Engineer: A tryptophan in one of the target's loops lies at the heart of this site, with arginines spread around it. The target is an acylphosphatase from Eubacteriales, and the binder is an antibody Fv, numbered sequentially along each chain.

Target: MIRKHLYVMGRVQGVGFRFFAQRQAAAFHLSGYVQNLDNGMVELEIQGEPEDIEKFLLAVSRGTTWIQPERIWQEDMPVTPESGFYRKG

Starting design: VH: QVQLVQSGAEVKKPGASVKVSCKASGYTFTKFWIQWVRQAPGQGLEWMGEINPRDGTTEYTENFKDRVTMTRDTSTSTVYMELSSLRSEDTAVYYCARPPGDPGLPNGLAVWGQGTLVTVSS VL: DIQMTQSPSSLSASVGDRVTITCGASENIDDDLNWYQQKPGKAPKLLIYGASTLEDGVPSRFSGSGSGTDFTLTISSLQPEDFATYYCQNVYSGLATFGQGTKVEIK

Here is the predicted structure of the unmutated complex.
């Protein structure tokens, strides 16, 4: 089990990203949160098995018609007791 | 200039299939998903699904998932939408569309194909 | 599925009028909403995405507002080229749905 902090840049606000992230996190059994930032980025923390996190990152990078990520910044962080994945803010 | 050019009108019988092409030009084909939207005569817009030209990943609405197949050919910068088991209510204009890119860049505007009329009649 | 309901279904207006079209969602879709204009025999044209962001080249007389379930497209001073049908589109769930359309006709 690992935890990652993410910043996603591109056309990622106003395009259904947070719901998409919740759906993907549920599918890959990840906990954490997703949050729009005032600077136009989306911030996430995701926690789960490394293989599941890789599947989540692939899904985010693929996007959808409207979700167009251009860059994903990621950094490892300590795990924490948590269940579920929620929208923060 | 960014363009999506679709194949010509088709007339089909019930039970047949139709394959509509959508050729992209003027931008990096694999950068943007292509969506398909149809419009029956005198009716509103109906979203059918989308395809990522980079890897061929698709998403379809529930109404179409059992009858639609979207594919692409990166060597010709073309996406295809095939609809099978045609019925009279599938008579519509079928559009392909690309979303807007980055604001202010040459490829920044949303683009629609000109539409392809598919008529299904006995 | 998220239902999108536009109001009114049609309206008649004169050049220079302020026109307001509404779009209601059956559940919260944040600001994940687009507006399109379509003229007879033509493909739809994207006007607004993210509820309020104008596409490049769209005249500033068009504006969008709202979030959650209630959204508005406003044309501040109707021009002859604005007589068309307008559609909202939800993009919240990734499986887009359109409203039924609002036809703006010349009075």
């Amino acid at each position: 089990m690992i935890r990652k902090h993410l910043y996603v840049m591109g056309r990622v606000q106003g395009v259904g990203f947070r719901f998409f992230a919740q759906r993907q996190a549920a599918a890959f059994h990840l906990s954490g949160y997703v949050q729009n930032l005032d600077n136009g980025m989306v911030e996430l923390e995701i926690q789960g098995e490394p293989e599941d996190i890789e599947k989540f990152l692939l899904a985010v990078s693929r996007g959808t018609t409207w979700i167009q990520p251009e860059r994903i910044w990621q950094e490892d962080m300590p795990v924490t007791p948590e269940s579920g994945f929620y929208r923060k803010g | 200039q960014v363009q999506l050019v679709q194949s010509g009108a088709e007339v089909k019988k019930p039970g047949a299939s139709v394959k509509v092409s959508c050729k992209a030009s003027g931008y990096t084909f694999t950068k943007f998903w292509i969506q398909w939207v149809r419009q029956a005569p005198g009716q509103g817009l109906e979203w059918m699904g989308e395809i990522n030209p980079r890897d061929g990943t698709t998403e379809y609405t529930e109404n179409f998932k059992d009858r639609v197949t979207m594919t692409r050919d990166t060597s010709t910068s073309t996406v295809y939408m095939e609809l099978s088991s045609l019925r009279s209510e599938d008579t519509a204009v079928y559009y392909c569309a690309r979303p807007p890119g980055d604001p202010g860049l040459p490829n920044g505007l949303a683009v629609w194909g000109q539409g392809t009329l598919v008529t299904v009649s006995s | 599925d998220i239902q999108m309901t536009q109001s009114p279904s049609s309206l008649s207006a004169s050049v220079g009028d302020r026109v307001t079209i509404t779009c209601g969602a059956s559940e919260n879709i944040d600001d994940d909403l687009n507006w399109y204009q379509q003229k007879p025999g033509k493909a739809p044209k994207l006007l607004i995405y993210g509820a309020s962001t104008l596409e490049d080249g769209v005249p500033s007389r068009f504006s969008g507002s709202g979030s959650g379930t209630d959204f508005t497209l406003t044309i501040s001073s109707l021009q002859p080229e604005d007589f068309a049908t307008y559609y909202c589109q939800n993009v919240y769930s990734g499986l887009a749905t359109f409203g039924q359309g609002t036809k703006v006709e010349i009075k």

Analyst: That tryptophan is Trp66, and both antibody chains touch it. Every structure and outcome here comes from prediction, with no binding measurements behind it. Each round is compared with the template, the best design so far.

Engineer: Light-chain Tyr49, in the framework, hydrogen-bonds to the target's Arg11 and lies against both it and Trp66. Would Y49K count as affinity-maturing?

Analyst: No, predicted affinity erodes sharply, and no reliable complex emerges. Lysine removes a flat ring and puts positive charge near an arginine, and either could hurt.

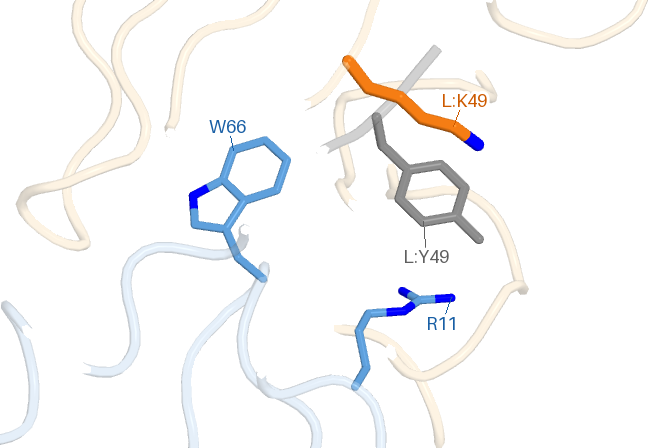
Light-chain Y49K beside target Arg11 and Trp66, with the old side chain gray, the new one orange and target residues blue. These views use one predicted model apiece and draw its polar contacts as dashes; only those that persist from model to model count as bonds in the text.

Engineer: Heavy-chain Gly101, in CDR-H3, hydrogen-bonds through its backbone to the target's Arg11. Does G101Y damage the interface?

Analyst: Yes, predicted binding suffers. The backbone bond survives, but light-chain Asp32 loses its packing on target Val15, and light-chain Tyr49 on Trp66. Adding a side chain may disturb how the loop seats.

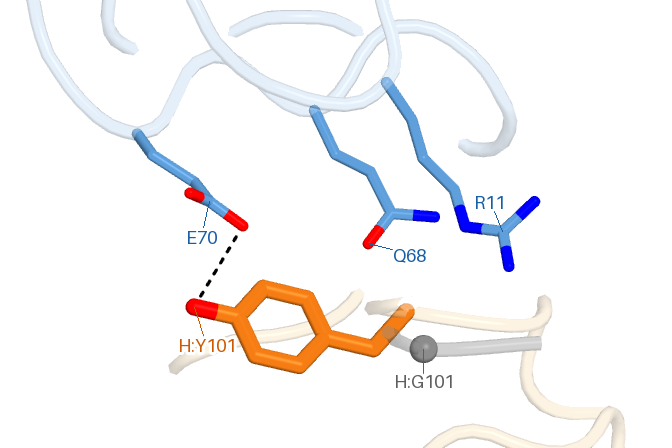
Heavy-chain G101Y with target Arg11, Gln68 and Glu70.

Engineer: Heavy-chain Phe32, in CDR-H1, rests against the target's Gln68. Is complex formation favoured or disfavoured by F32I?

Analyst: Strongly disfavoured in the prediction, which finds no dependable pose. Isoleucine is also hydrophobic, so the ring's shape may be what counts.

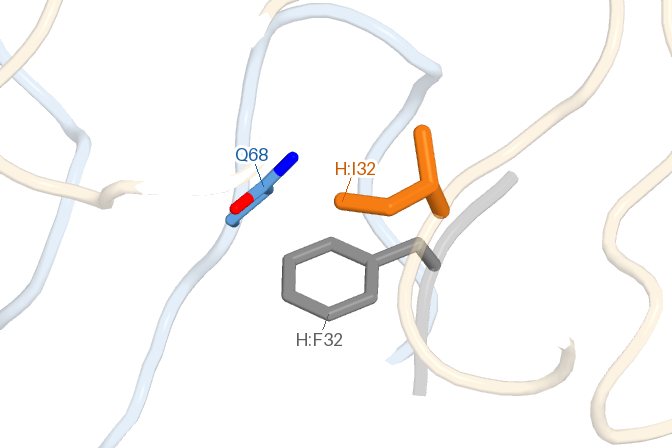
Heavy-chain F32I with target Gln68.

Engineer: Light-chain Asp31, in CDR-L1, only grazes the target's Gly14. What should D31E do to engagement?

Analyst: Engagement is predicted to strengthen. Glu31 forms a salt bridge with target Arg18 and a hydrogen bond with Asn36. The extra methylene probably brings the same charge within reach of these partners. D31E joins the template.

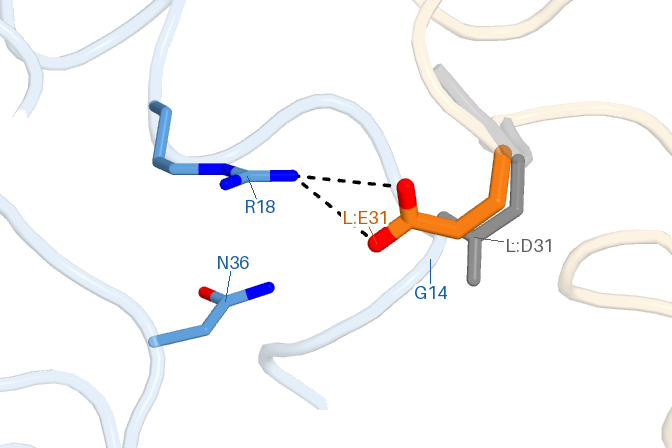
Light-chain D31E with target Gly14, Arg18 and Asn36.

Engineer: Back to heavy-chain Phe32 and its contact with Gln68. Does F32D mature affinity?

Analyst: No, computed affinity falls steeply, with no trustworthy pose. Neither a branched hydrocarbon nor a small acid replaces this ring. Its modest contact hardly explains such losses, so it may also support the binder's own loops.

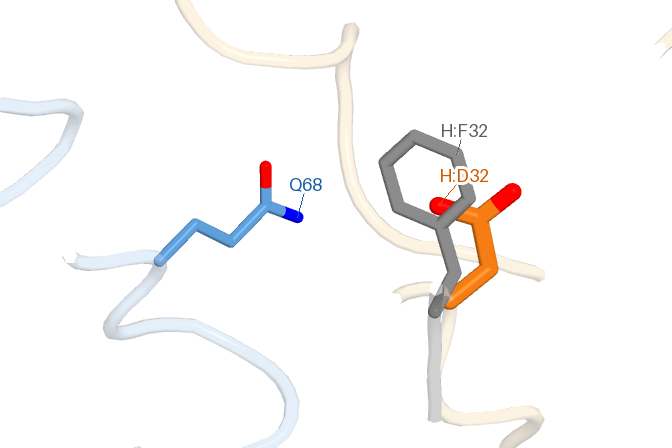
Heavy-chain F32D with target Gln68.

Engineer: Heavy-chain Gly101 offers Arg11 only its backbone. Would G101D harm the interface?

Analyst: Yes, binding is expected to suffer severely, and the complex has no convincing arrangement. An acid near an arginine sounds attractive, but the loop may need glycine's small size or conformational freedom.

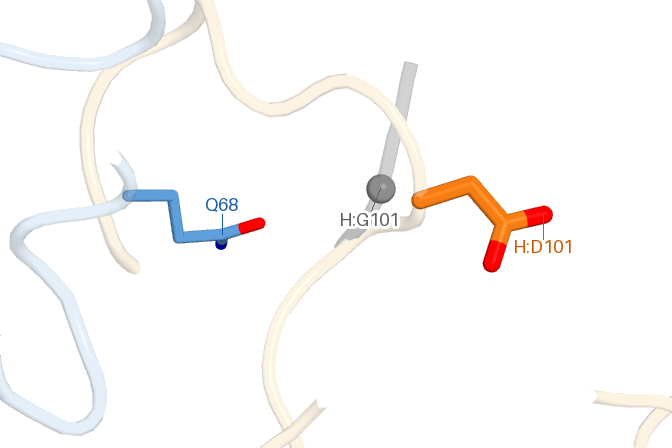
Heavy-chain G101D, laid onto the earlier design's pose, with target Gln68.

Engineer: Heavy-chain Trp33, in CDR-H1, covers the target from Arg62 to Thr65 and hydrogen-bonds to Arg62's backbone. Light-chain Asn34 touches Trp66. Does W33Q/N34Y favour complex formation or disfavour it?

Analyst: Neither; predicted formation is about the same. Gln33 hydrogen-bonds to Gln68 and the backbones of Arg62 and Gly63, and still touches Thr64 and Thr65. Tyr34 meets Val15 and Trp66. Other contacts shift, with heavy-chain Pro100 losing its hold on Trp66 and Gln68. Gains and losses may cancel, and the template stays.

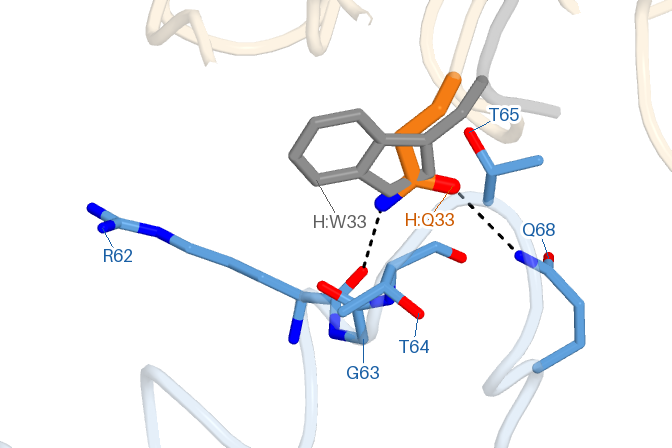
Heavy-chain W33Q with target Arg62, Gly63, Thr64, Thr65 and Gln68.

Engineer: What would G101N mean for engagement, at the heavy-chain glycine whose backbone bonds to Arg11?

Analyst: Far weaker predicted engagement, again without a credible pose. Asparagine is neutral, so charge alone cannot explain this position. Aromatic, acidic and amide side chains all fare worse, which suggests the loop does best with none.

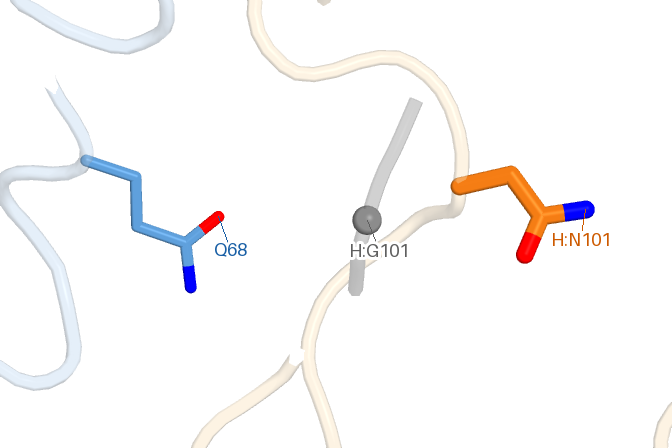
Heavy-chain G101N with target Gln68.

Engineer: Heavy-chain Asp102, in CDR-H3, sits near the like charge of the target's Glu70. Is D102E an affinity-maturing substitution?

Analyst: No, modelled affinity stays flat. Glu102 also lies near Glu70, so any repulsion presumably remains. The template keeps aspartate.

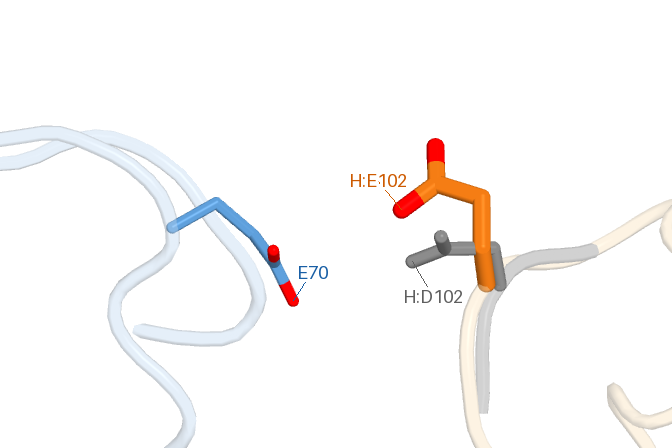
Heavy-chain D102E with target Glu70.

Engineer: Heavy-chain Pro99 touches the target's Thr65. Light-chain Tyr92, in CDR-L3, leans on Phe19 and hydrogen-bonds to Arg87. Does P99Q/Y92F damage the interface?

Analyst: No, predicted binding holds about level. Gln99 touches Thr65 and Trp66, while Phe92 keeps Phe19 but gives up the Arg87 bond. Light-chain Glu55 gains a salt bridge to Arg11, and heavy-chain Pro100 and light-chain Asn34 leave Trp66. It looks like an even trade, and neither substitution is kept.

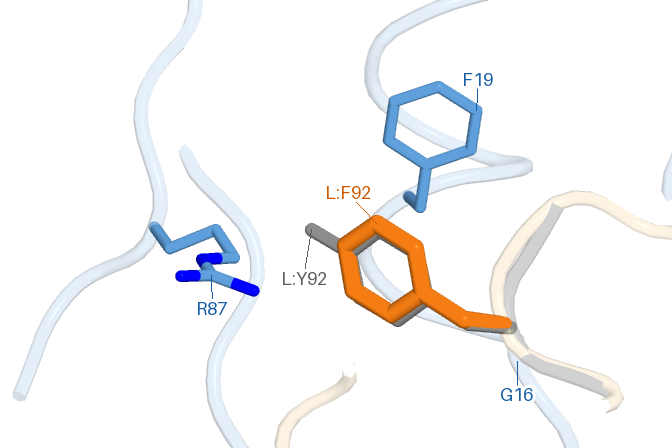
Light-chain Y92F with target Gly16, Phe19 and Arg87.

Engineer: Heavy-chain Asp102 still faces Glu70. Light-chain Ser93 touches the target's Phe19, and its backbone hydrogen-bonds to Arg23. Is complex formation favoured or disfavoured by D102L/S93D?

Analyst: Favoured, according to the prediction. Leu102 nestles against Gly10, Arg11 and Glu70, while Asp93 keeps Phe19 but loses the Arg23 bond. Exchanging repulsion for packing is a plausible reason, though neither substitution appears alone, so the credit is shared. Both enter the template.

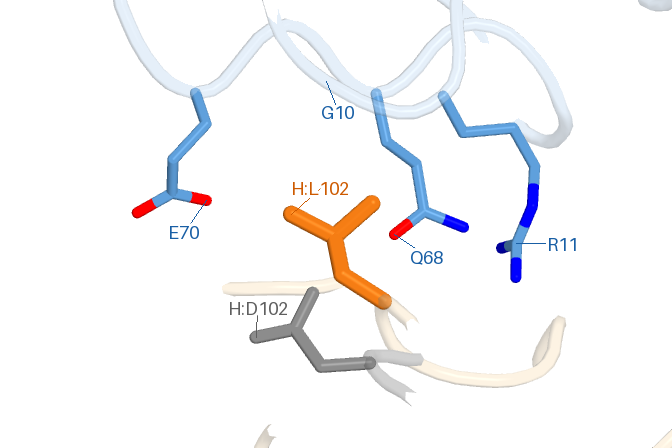
Heavy-chain D102L with target Gly10, Arg11, Gln68 and Glu70.

Engineer: Heavy-chain Pro100 contacts Arg11 and Trp66, with backbone hydrogen bonds to Arg11 and Gln68. Light-chain Leu33 just brushes Gly14. How should P100S/L33V affect engagement?

Analyst: It is expected to be much weaker, and no reliable pose is found. Serine could loosen a loop that proline holds in shape, but valine could also unsettle CDR-L1. Their effects cannot be separated.

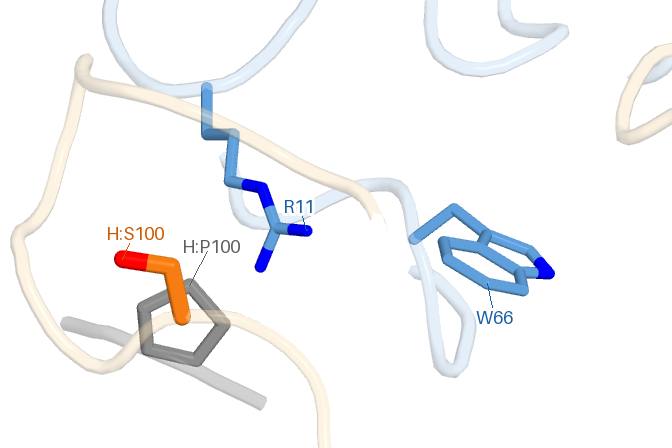
Heavy-chain P100S with target Arg11 and Trp66.

Engineer: In the current template, light-chain Tyr49 lies against Arg11. Would Y49M mature affinity?

Analyst: No, predicted affinity drops a long way. Met49 touches Arg11 and Trp66, yet heavy-chain Trp33 loses its contacts with Arg62 and Gly63, hinting at a shifted pose. With both lysine and neutral methionine faring badly, tyrosine's ring, perhaps with its hydroxyl, seems to be the important feature.

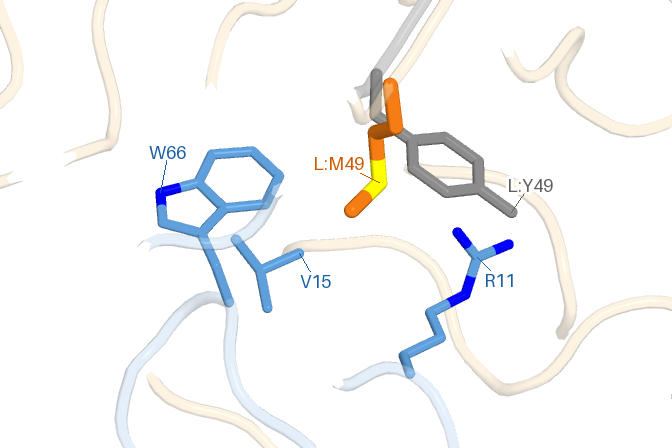
Light-chain Y49M with target Arg11, Val15 and Trp66.

Engineer: Heavy-chain Trp33 now spans Arg62 to Thr65, hydrogen-bonding to the backbones of Arg62 and Thr64. Would W33F hurt the interface?

Analyst: No, computed binding is essentially unchanged. Phe33 covers the same stretch without those bonds, and heavy-chain Thr57 stops packing against Arg62. Covering this loop may matter more than the indole's hydrogen bonding. Tryptophan stays in the template.

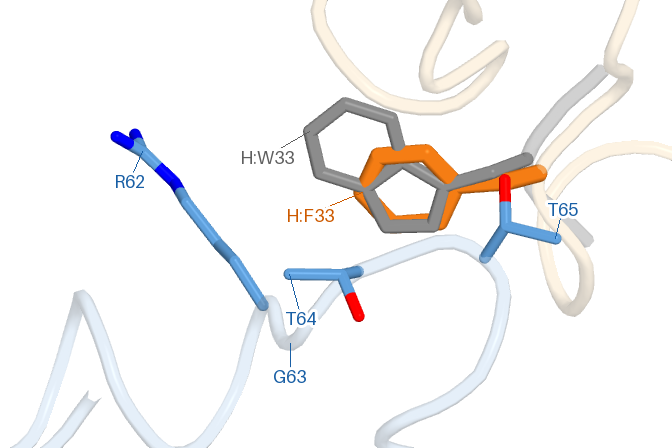
Heavy-chain W33F with target Arg62, Gly63, Thr64 and Thr65.

Engineer: Heavy-chain Ala110, in CDR-H3, makes no lasting contact with the target. Does A110M favour or disfavour complex formation?

Analyst: Formation is predicted to be favoured. Met110 reaches Trp66, probably filling space beside the indole that alanine is too short to occupy. A110M goes into the template.

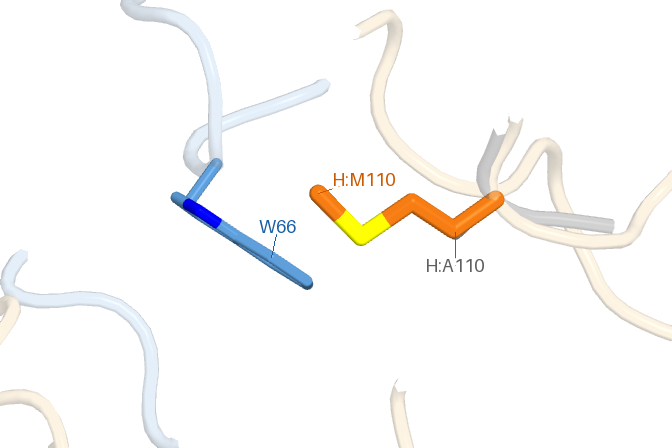
Heavy-chain A110M with target Trp66.

Engineer: Which design comes out best overall?

Analyst: The one with heavy-chain D102L/A110M and light-chain D31E/S93D. Its predicted binding is far better than the starting design's, and its interface is modelled with confidence.

Final design: VH: QVQLVQSGAEVKKPGASVKVSCKASGYTFTKFWIQWVRQAPGQGLEWMGEINPRDGTTEYTENFKDRVTMTRDTSTSTVYMELSSLRSEDTAVYYCARPPGLPGLPNGLMVWGQGTLVTVSS VL: DIQMTQSPSSLSASVGDRVTITCGASENIDEDLNWYQQKPGKAPKLLIYGASTLEDGVPSRFSGSGSGTDFTLTISSLQPEDFATYYCQNVYDGLATFGQGTKVEIK

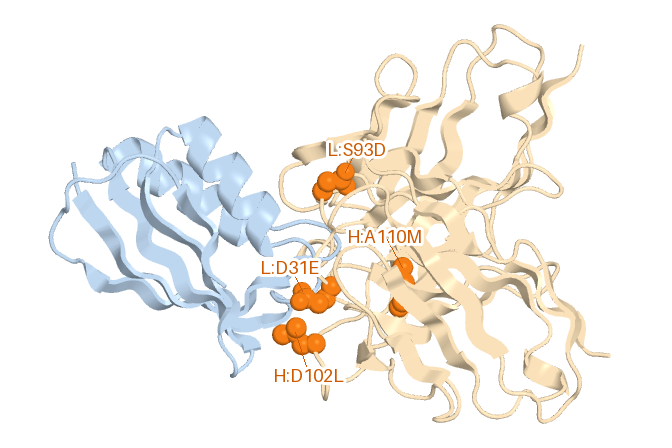
The whole final complex, with the target pale blue, the binder pale orange and side chains that differ from the start as orange spheres.

Engineer: So what does this target want from a binder?

Analyst: The predictions favour close, largely hydrophobic packing around Trp66, from heavy-chain Pro100 and Met110 and light-chain Asn34, Leu46, Tyr49 and Val91. They favour acids that reach the target's arginines: light-chain Asp30 for Arg18 and Arg87, light-chain Glu31 for Arg18, and heavy-chain Asp55 for Arg62. Light-chain Asp32 and heavy-chain Glu50 hydrogen-bond to the target's loop backbones. Either tryptophan or phenylalanine at heavy-chain 33 covers Arg62 to Thr65, and light-chain Tyr92 lies against Phe19. Near Glu70, heavy-chain Leu102 appears preferable to an acid, at least alongside light-chain Asp93.

They argue against adding a side chain at heavy-chain Gly101, removing the rings of heavy-chain Phe32 or light-chain Tyr49, or replacing heavy-chain Pro100 and light-chain Leu33 together.